# Shaping a nanobody against a RimI-like acetylase

An arginine on a surface loop stands out at this site on a RimI-like ribosomal protein S18 acetylase from Streptomycetaceae, offering both a long stem to lean on and a charged tip. Our binder is a nanobody. All structures and binding outcomes here are computed predictions, not measurements.

Target: MEMRSRLEQANDNAAAFWLGQARVHGWEHIRSAGYTAVRCARDAADAHRVVITRPYGEAGELVAELTELFRTWGTVQLCLEDPYGGLDLARFGREASLQMAVMAREPEDASGLGISDRTAAGLTVDEVRDDEDLAAVERAVVEGFPVAARQPWVRGELLPPGLLTLPGYRAWLGRVDGRPAGGCMTYDDGETVGVYWVATLPEHRSQGIARAAVAEALAAHPGRVTTLVATLLGEPLYRRLGFTEQGVTRWWR

Starting binder: QVQLQESGGGLVQAGGSLRLSCAASGTILEFDMIGWYRQAPGKQREWVAGIFLNGIANYADFVKGRFTISRDNAKNTVFLQMNSLKPEDTAVYYCNRQDPVDDDGDNPWGKGTQVTVSS

In silico complex, binder last:
Amino acid sequence: MEMRSRLEQANDNAAAFWLGQARVHGWEHIRSAGYTAVRCARDAADAHRVVITRPYGEAGELVAELTELFRTWGTVQLCLEDPYGGLDLARFGREASLQMAVMAREPEDASGLGISDRTAAGLTVDEVRDDEDLAAVERAVVEGFPVAARQPWVRGELLPPGLLTLPGYRAWLGRVDGRPAGGCMTYDDGETVGVYWVATLPEHRSQGIARAAVAEALAAHPGRVTTLVATLLGEPLYRRLGFTEQGVTRWWR
Amino acid sequence: QVQLQESGGGLVQAGGSLRLSCAASGTILEFDMIGWYRQAPGKQREWVAGIFLNGIANYADFVKGRFTISRDNAKNTVFLQMNSLKPEDTAVYYCNRQDPVDDDGDNPWGKGTQVTVSS
Repeated sequence: MEMRSRLEQANDNAAAFWLGQARVHGWEHIRSAGYTAVRCARDAADAHRVVITRPYGEAGELVAELTELFRTWGTVQLCLEDPYGGLDLARFGREASLQMAVMAREPEDASGLGISDRTAAGLTVDEVRDDEDLAAVERAVVEGFPVAARQPWVRGELLPPGLLTLPGYRAWLGRVDGRPAGGCMTYDDGETVGVYWVATLPEHRSQGIARAAVAEALAAHPGRVTTLVATLLGEPLYRRLGFTEQGVTRWWR
Repeated sequence: QVQLQESGGGLVQAGGSLRLSCAASGTILEFDMIGWYRQAPGKQREWVAGIFLNGIANYADFVKGRFTISRDNAKNTVFLQMNSLKPEDTAVYYCNRQDPVDDDGDNPWGKGTQVTVSS
């Protein structure tokens, strides 16, 4: 019996993360043996999500299945994560995005990792305990990843009240001199802890906010393997925090 | 790697205007912000304005209504139009690239472009 790779653990964590969000939002979803799909029901602002979680035998059969799903769901915006590189969705009008590193961190001491020469004086990071602080994290995500259809920020539309009551969801809020500056979320699926929604408000970039938020989240999960998918520009930060590449995933839109 | 080059600074009378340019070589990724920053002598560098690839712009409160950030994607260039300039706007102005999660500021700062506003 072979143990799951760090890549497969990361993919499983991401799939479960999106399923929990689907439940809070009331979105339709499918959990298959080899993928999870979530029908984000907001207009074109939110992409329908597919996370491929296992190697597939016949790529053409999976492509046909997914294409029929997209037709049935009326999928306009898509975010499909293919960590096995065999899917060809271009023939069906989809666009391949950049490859992104799937990363994991072994359980190591996180002490002191959240501080650098760039860390703002007056920076604090706290675990989110209420809906006001969750809204602040949401704002950082919405304004830090400024998809045009999500602007302006509408409180609760992305991260609704009650999200943190679901098992496994936690969030952290960074503040500079008491004002919200950025944050992140984690999801514990019982095996690994995934890191998601790492964002910094535009006016607070280059002040060490993302580093501090992630480091605090790591320290809050001692002894745990952590996983994430890194943007190309974010990857150096995660390497400095002890994450290493476990594979790459091709995103399709 | 993306390389950024500032230009367009100079000496101007109070109430005047200048237009700064930030020419980029290389690919700007989705959700990268090209930001303008400034540093006066003896003061900390401060953020002025930022613009994303999709054209969404953000401004510091102290320049709101006087400065406009824009971009020309065909020329891979970001502009800062500075109107109604005041002596307190005197500073070296820098542009820099950052994404939402790379906030260590590891990208080296360039030499910048000097803006001097005389009273």

Residues are numbered sequentially along each chain, without an antibody numbering scheme. Each design mutates the running best, initially the starting binder, and is compared with it.

## Design 1

Problem: In CDR1, F31 rests against target F145, P146 and V147, and D32 against L233. Does F31R+D32V weaken predicted binding?

Solution: Yes, greatly. No reliable binding arrangement emerges. Arginine may suit the hydrophobic patch poorly, but either mutation could be responsible.

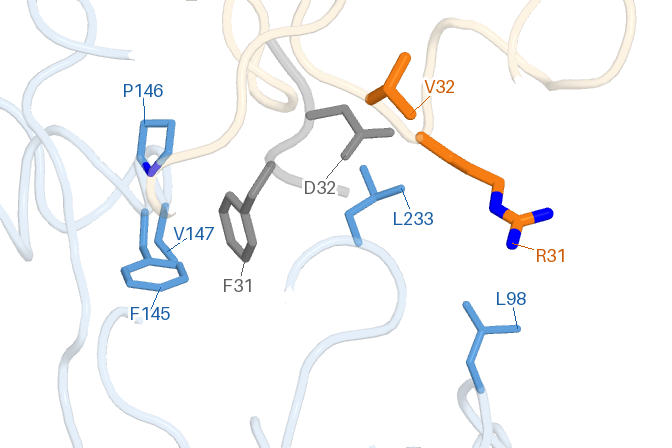
F31R+D32V overlaid on the earlier pose near target F145, P146 and L233, with old side chains gray, new ones orange and target residues blue. Here and below, any dashes link polar atoms that lie close in one sampled model; the text follows the consensus of the predictions, so the two can differ.

## Design 2

Problem: F52 in CDR2 meets target P146, P202 and R205; V101 in CDR3 meets V198, G234 and Y238. Is F52E+V101F a better predicted binder than the running best?

Solution: No, a far poorer one, with no dependable pose. Losing one ring or crowding in another could explain it.

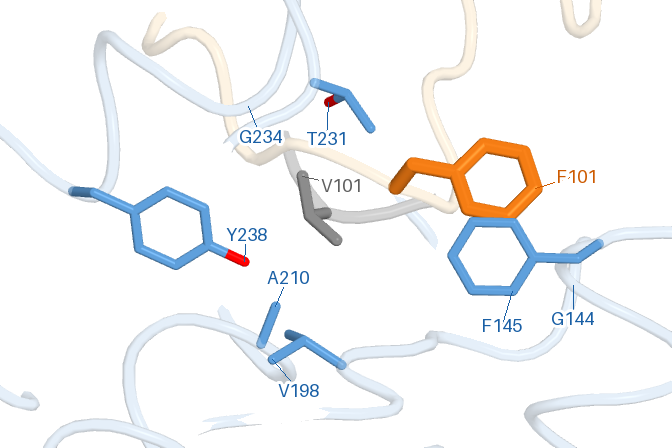
V101F overlaid on the earlier pose near target V198, G234 and Y238.

## Design 3

Problem: M33 in CDR1 touches target P202 and R205. Q98 in CDR3 hydrogen-bonds to S206 and, through its backbone, R205. Does M33R+Q98S push predicted affinity up or down?

Solution: Sharply down, and the pose is uncertain. The new arginine may repel target R205, though neither mutation is isolated here.

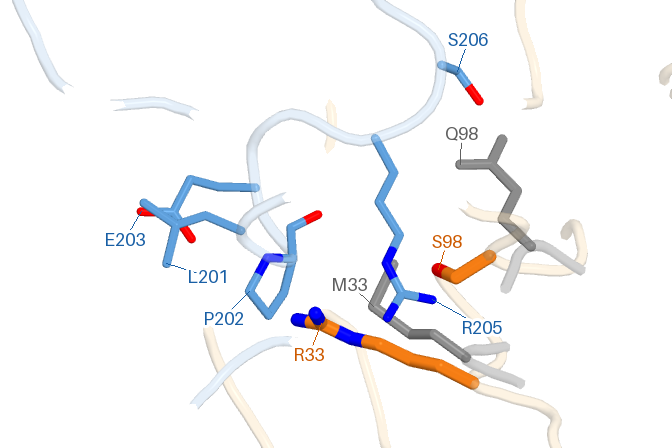
M33R+Q98S overlaid on the earlier pose near target P202, R205 and S206.

## Design 4

Problem: F31 covers target F145, P146 and V147. Is F31V worth synthesizing for tighter binding?

Solution: No, it is predicted to bind worse. Valine only grazes F145 and P146, and seems too short to replace the ring.

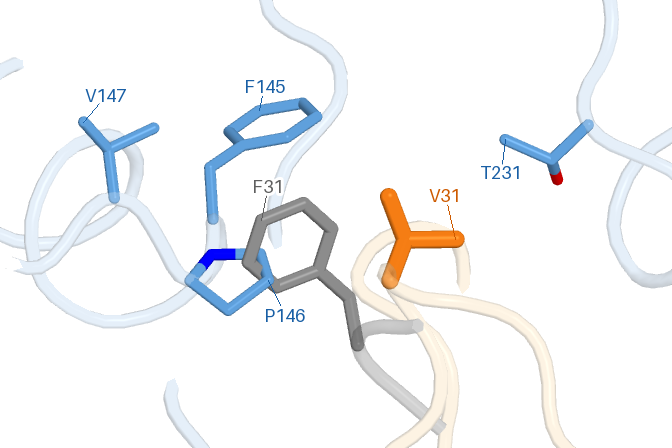
F31V beside target F145, P146 and V147.

## Design 5

Problem: Does F31I, at the same contact with target F145, P146 and V147, strengthen, weaken or preserve binding?

Solution: It weakens it, by this estimate. Isoleucine meets target T231 instead, and binder D32 loses L233. Hydrophobicity without the ring's shape appears insufficient.

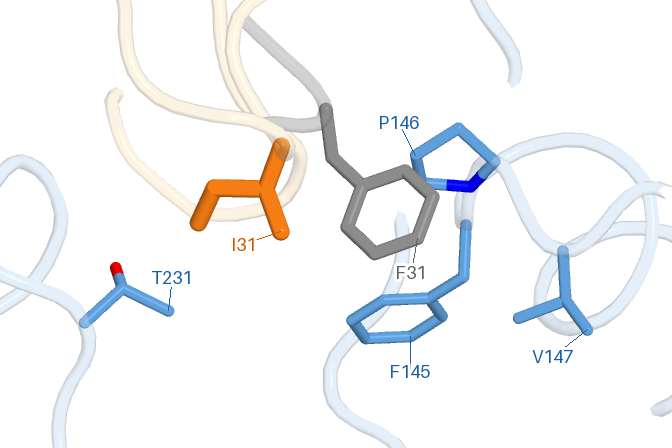
F31I with target F145, P146 and T231.

## Design 6

Problem: E30 in CDR1 forms a salt bridge with target R253, and N54 in CDR2 hydrogen-bonds to the P146 backbone. Is E30L+N54Y beneficial, detrimental or neutral?

Solution: Strongly detrimental in the prediction, with no trustworthy pose. Leucine cannot keep the salt bridge and tyrosine may be too bulky; their shares are unknown.

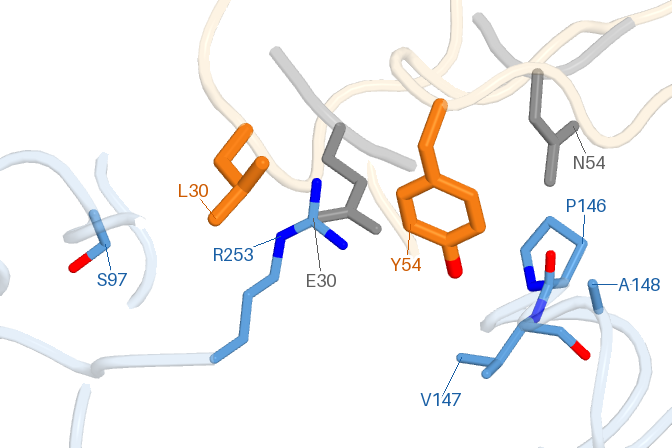
E30L+N54Y near target P146 and R253.

## Design 7

Problem: In CDR3, R97 touches target L233, while D103 hydrogen-bonds to T200 and the backbone of the S206–A210 stretch. Does R97L+D103E weaken predicted binding?

Solution: Yes, severely, leaving the placement unresolved. The longer glutamate may not fit that stretch, although losing R97 could matter too.

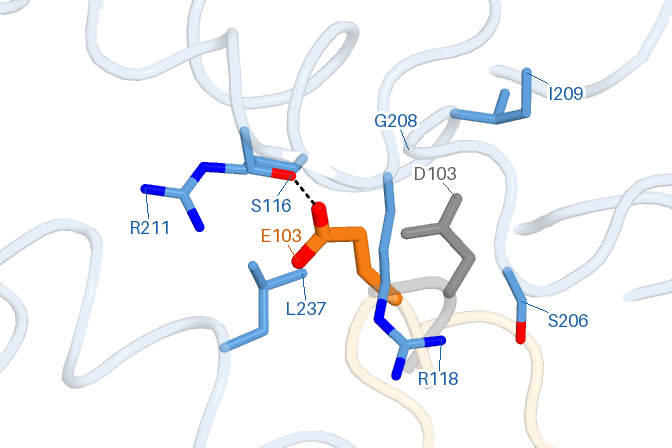
D103E near target S206, G208 and I209.

## Design 8

Problem: R97 touches target L233, and the backbone of G105, also in CDR3, hydrogen-bonds to R118. Is R97W+G105W a better predicted binder than the running best?

Solution: No, much poorer. W97 finds no steady partner and W105 only brushes R118. Binder I56 and V101 gain contacts, but CDR1 loses target L232, R253 and F145. The added bulk may shift the binder.

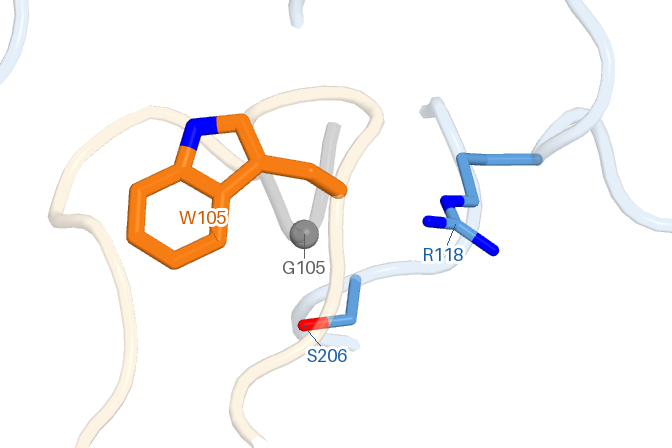
G105W near target R118 and S206.

## Design 9

Problem: V101 sits against target V198, G234 and Y238. Does V101G push predicted affinity up or down?

Solution: Neither, it seems, so the running best stays. Glycine just skims target L237, and binder M33 loses R205. Valine's contacts apparently contribute little overall.

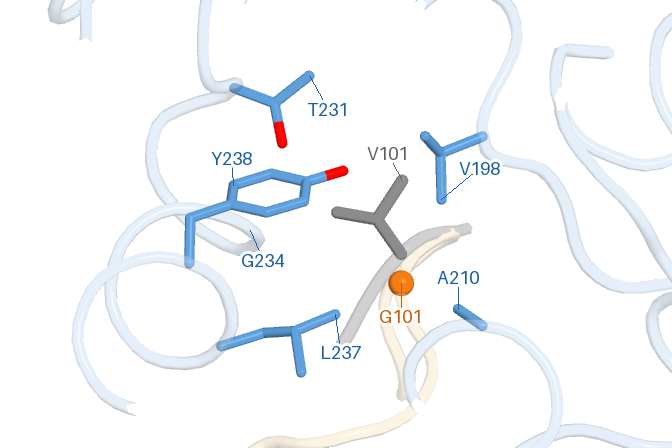
V101G near target V198, L237 and Y238.

## Design 10

Problem: D99 in CDR3 touches target L233 and hydrogen-bonds to T231 and the G234 backbone. Is D99G worth synthesizing for tighter binding?

Solution: Likely yes: predicted binding improves, and D99G is carried forward. The glycine backbone hydrogen-bonds to target R205. Binder V101 gains A210 and L237, and D103 gains L237, while D104 loses its salt bridges to R211 and R240. Glycine probably lets the loop settle differently.

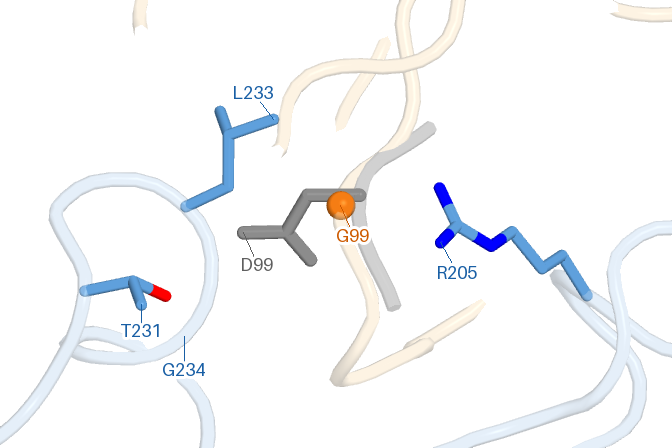
D99G with target R205, T231 and G234.

## Design 11

Problem: D103 now touches target L237 and forms a salt bridge with R240. Does D103P strengthen, weaken or preserve binding?

Solution: It weakens it greatly, by this estimate. Proline meets target L233 instead, and binder D104 regains its R211 salt bridge. That apparently cannot offset the lost charge and stiffer backbone.

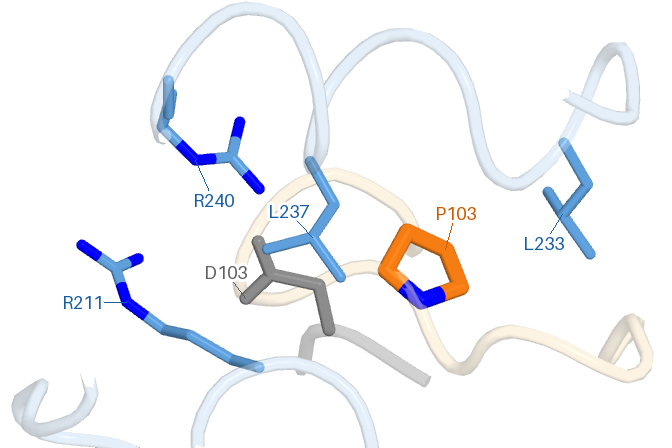
D103P with target R211, L233 and R240.

## Design 12

Problem: Q98 lies along target R205, bonding to it through the backbone, and hydrogen-bonds to S206. Is Q98S alone beneficial, detrimental or neutral?

Solution: Beneficial in the prediction, so it joins the running best. Serine keeps both R205 interactions but drops S206, and binder V101 loses L237. These contacts do not explain the gain. The result casts suspicion on M33R in design 3, although the background differs.

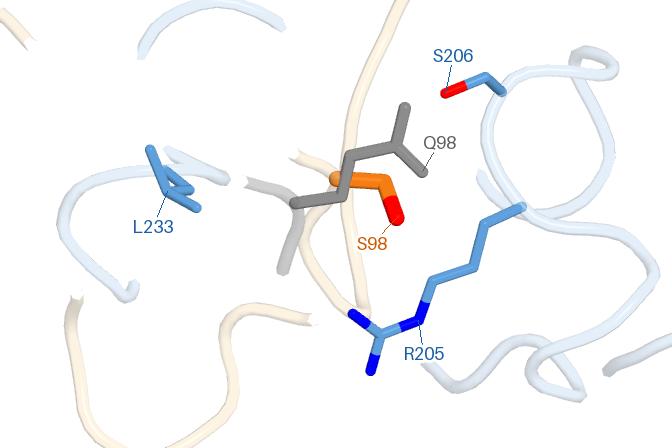
Q98S beside target R205 and S206.

## Design 13

Problem: P100 in CDR3 rests on target F145, and its backbone hydrogen-bonds to T200. Does P100R weaken predicted binding?

Solution: Yes, by a wide margin. Arginine keeps those partners and adds V198, A199 and a hydrogen bond to the F145 backbone, but CDR1 loses target L232, R253 and F145. The long side chain may win local contacts by displacing that loop.

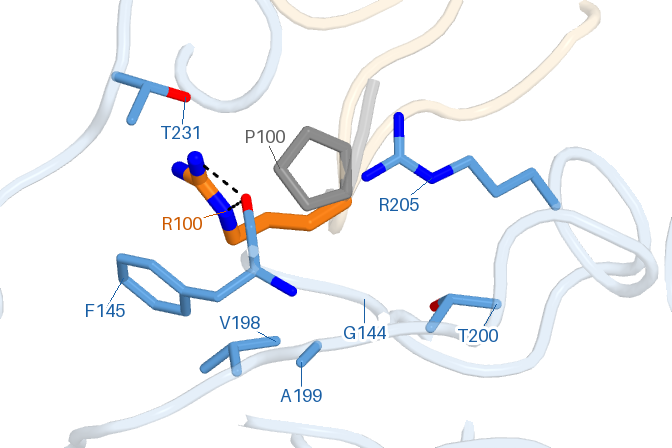
P100R among target F145, V198, A199 and T200.

## Design 14

Problem: F52 spans target P146, P202 and R205. Is F52L a better predicted binder than the running best?

Solution: No, far poorer. Leucine retains only P146. A broad aromatic face seems necessary to reach both prolines and the arginine, consistent with design 2.

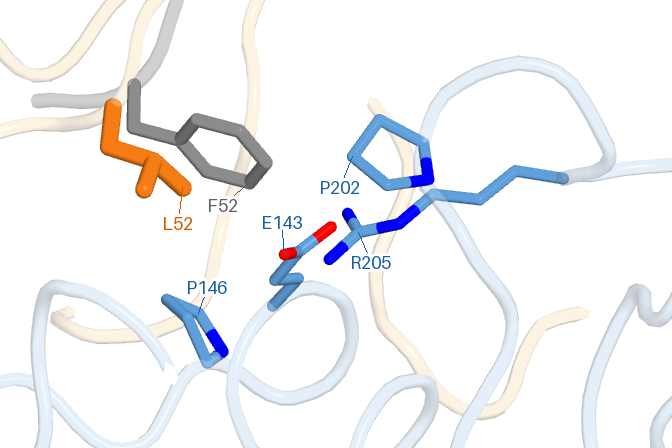
F52L near target P146, P202 and R205.

## Design 15

Problem: M33 touches target P202 and R205, and S98 also lies against R205. Does M33D+S98Y push predicted affinity up or down?

Solution: Steeply down, with no credible pose. Aspartate sacrifices methionine's nonpolar surface and tyrosine may crowd R205; either could be the cause.

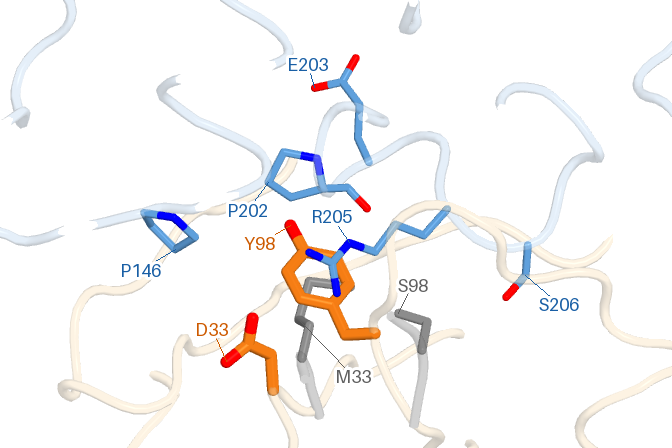
M33D+S98Y overlaid on the earlier pose near target P202, R205 and S206.

## Design 16

Problem: L29 in CDR1 touches target L98 and L232. V101 meets V198, A210 and Y238, and shares a backbone hydrogen bond with G234. Is L29N+V101S worth synthesizing for tighter binding?

Solution: Likely yes: predicted binding improves, making this the running best. N29 keeps L98, and binder D104 gains Q207. S101 keeps V198 and hydrogen-bonds to T231 and Y238. Pairing with those hydroxyls may help, but neither mutation is tested alone.

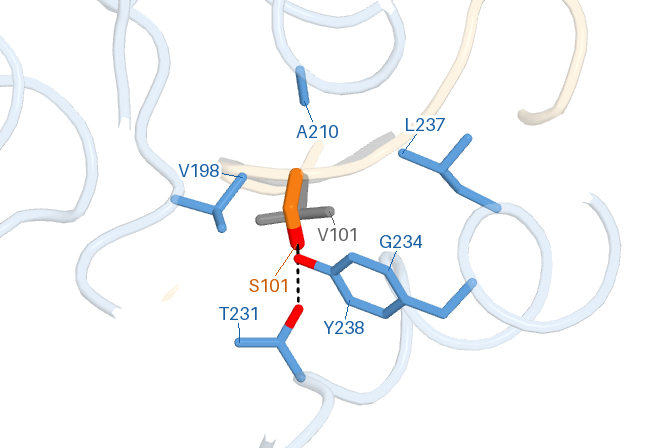
V101S among target V198, T231 and Y238.

## What this target wants

The best design overall is L29N+Q98S+D99G+V101S. It is predicted to bind far better than the start, with a confidently modelled interface.

Final binder: QVQLQESGGGLVQAGGSLRLSCAASGTINEFDMIGWYRQAPGKQREWVAGIFLNGIANYADFVKGRFTISRDNAKNTVFLQMNSLKPEDTAVYYCNRSGPSDDDGDNPWGKGTQVTVSS

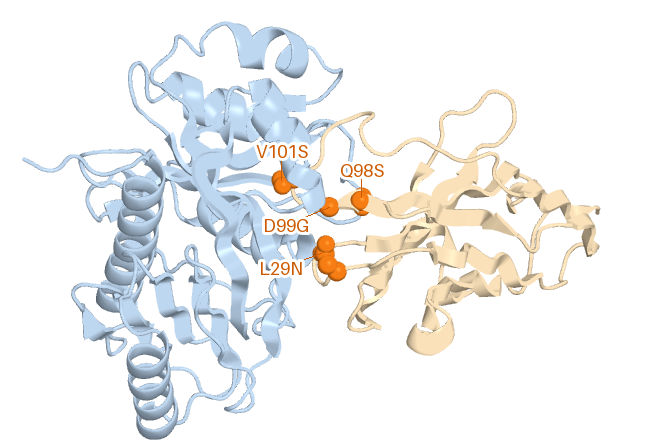
The final complex, with the target pale blue, the binder pale orange and the mutated side chains as orange spheres.

The predictions favor surrounding target R205 with the binder's M33, F52, S98 and P100. Keep phenylalanine at binder positions 31, against target F145, and 52, across P146 and P202; the aliphatic replacements tried fare worse.

In CDR3 they favor serine at 98, glycine at 99 and proline at 100, whose backbone bonds to target T200. Position 101 tolerates a small residue, and serine there can reach the target's T231 and Y238 hydroxyls, though it shares credit with N29. At the edges they favor acids facing arginines: binder D103 with target R211 and R240 and, less directly tested, E30 with R253.

Avoid arginine at binder position 100 and proline at 103. Charge at 33 and bulky aromatics in CDR3 also look unfavorable, though only paired mutations test them. Above all, the predictions discourage gaining local contacts at the cost of CDR1's hold on the target.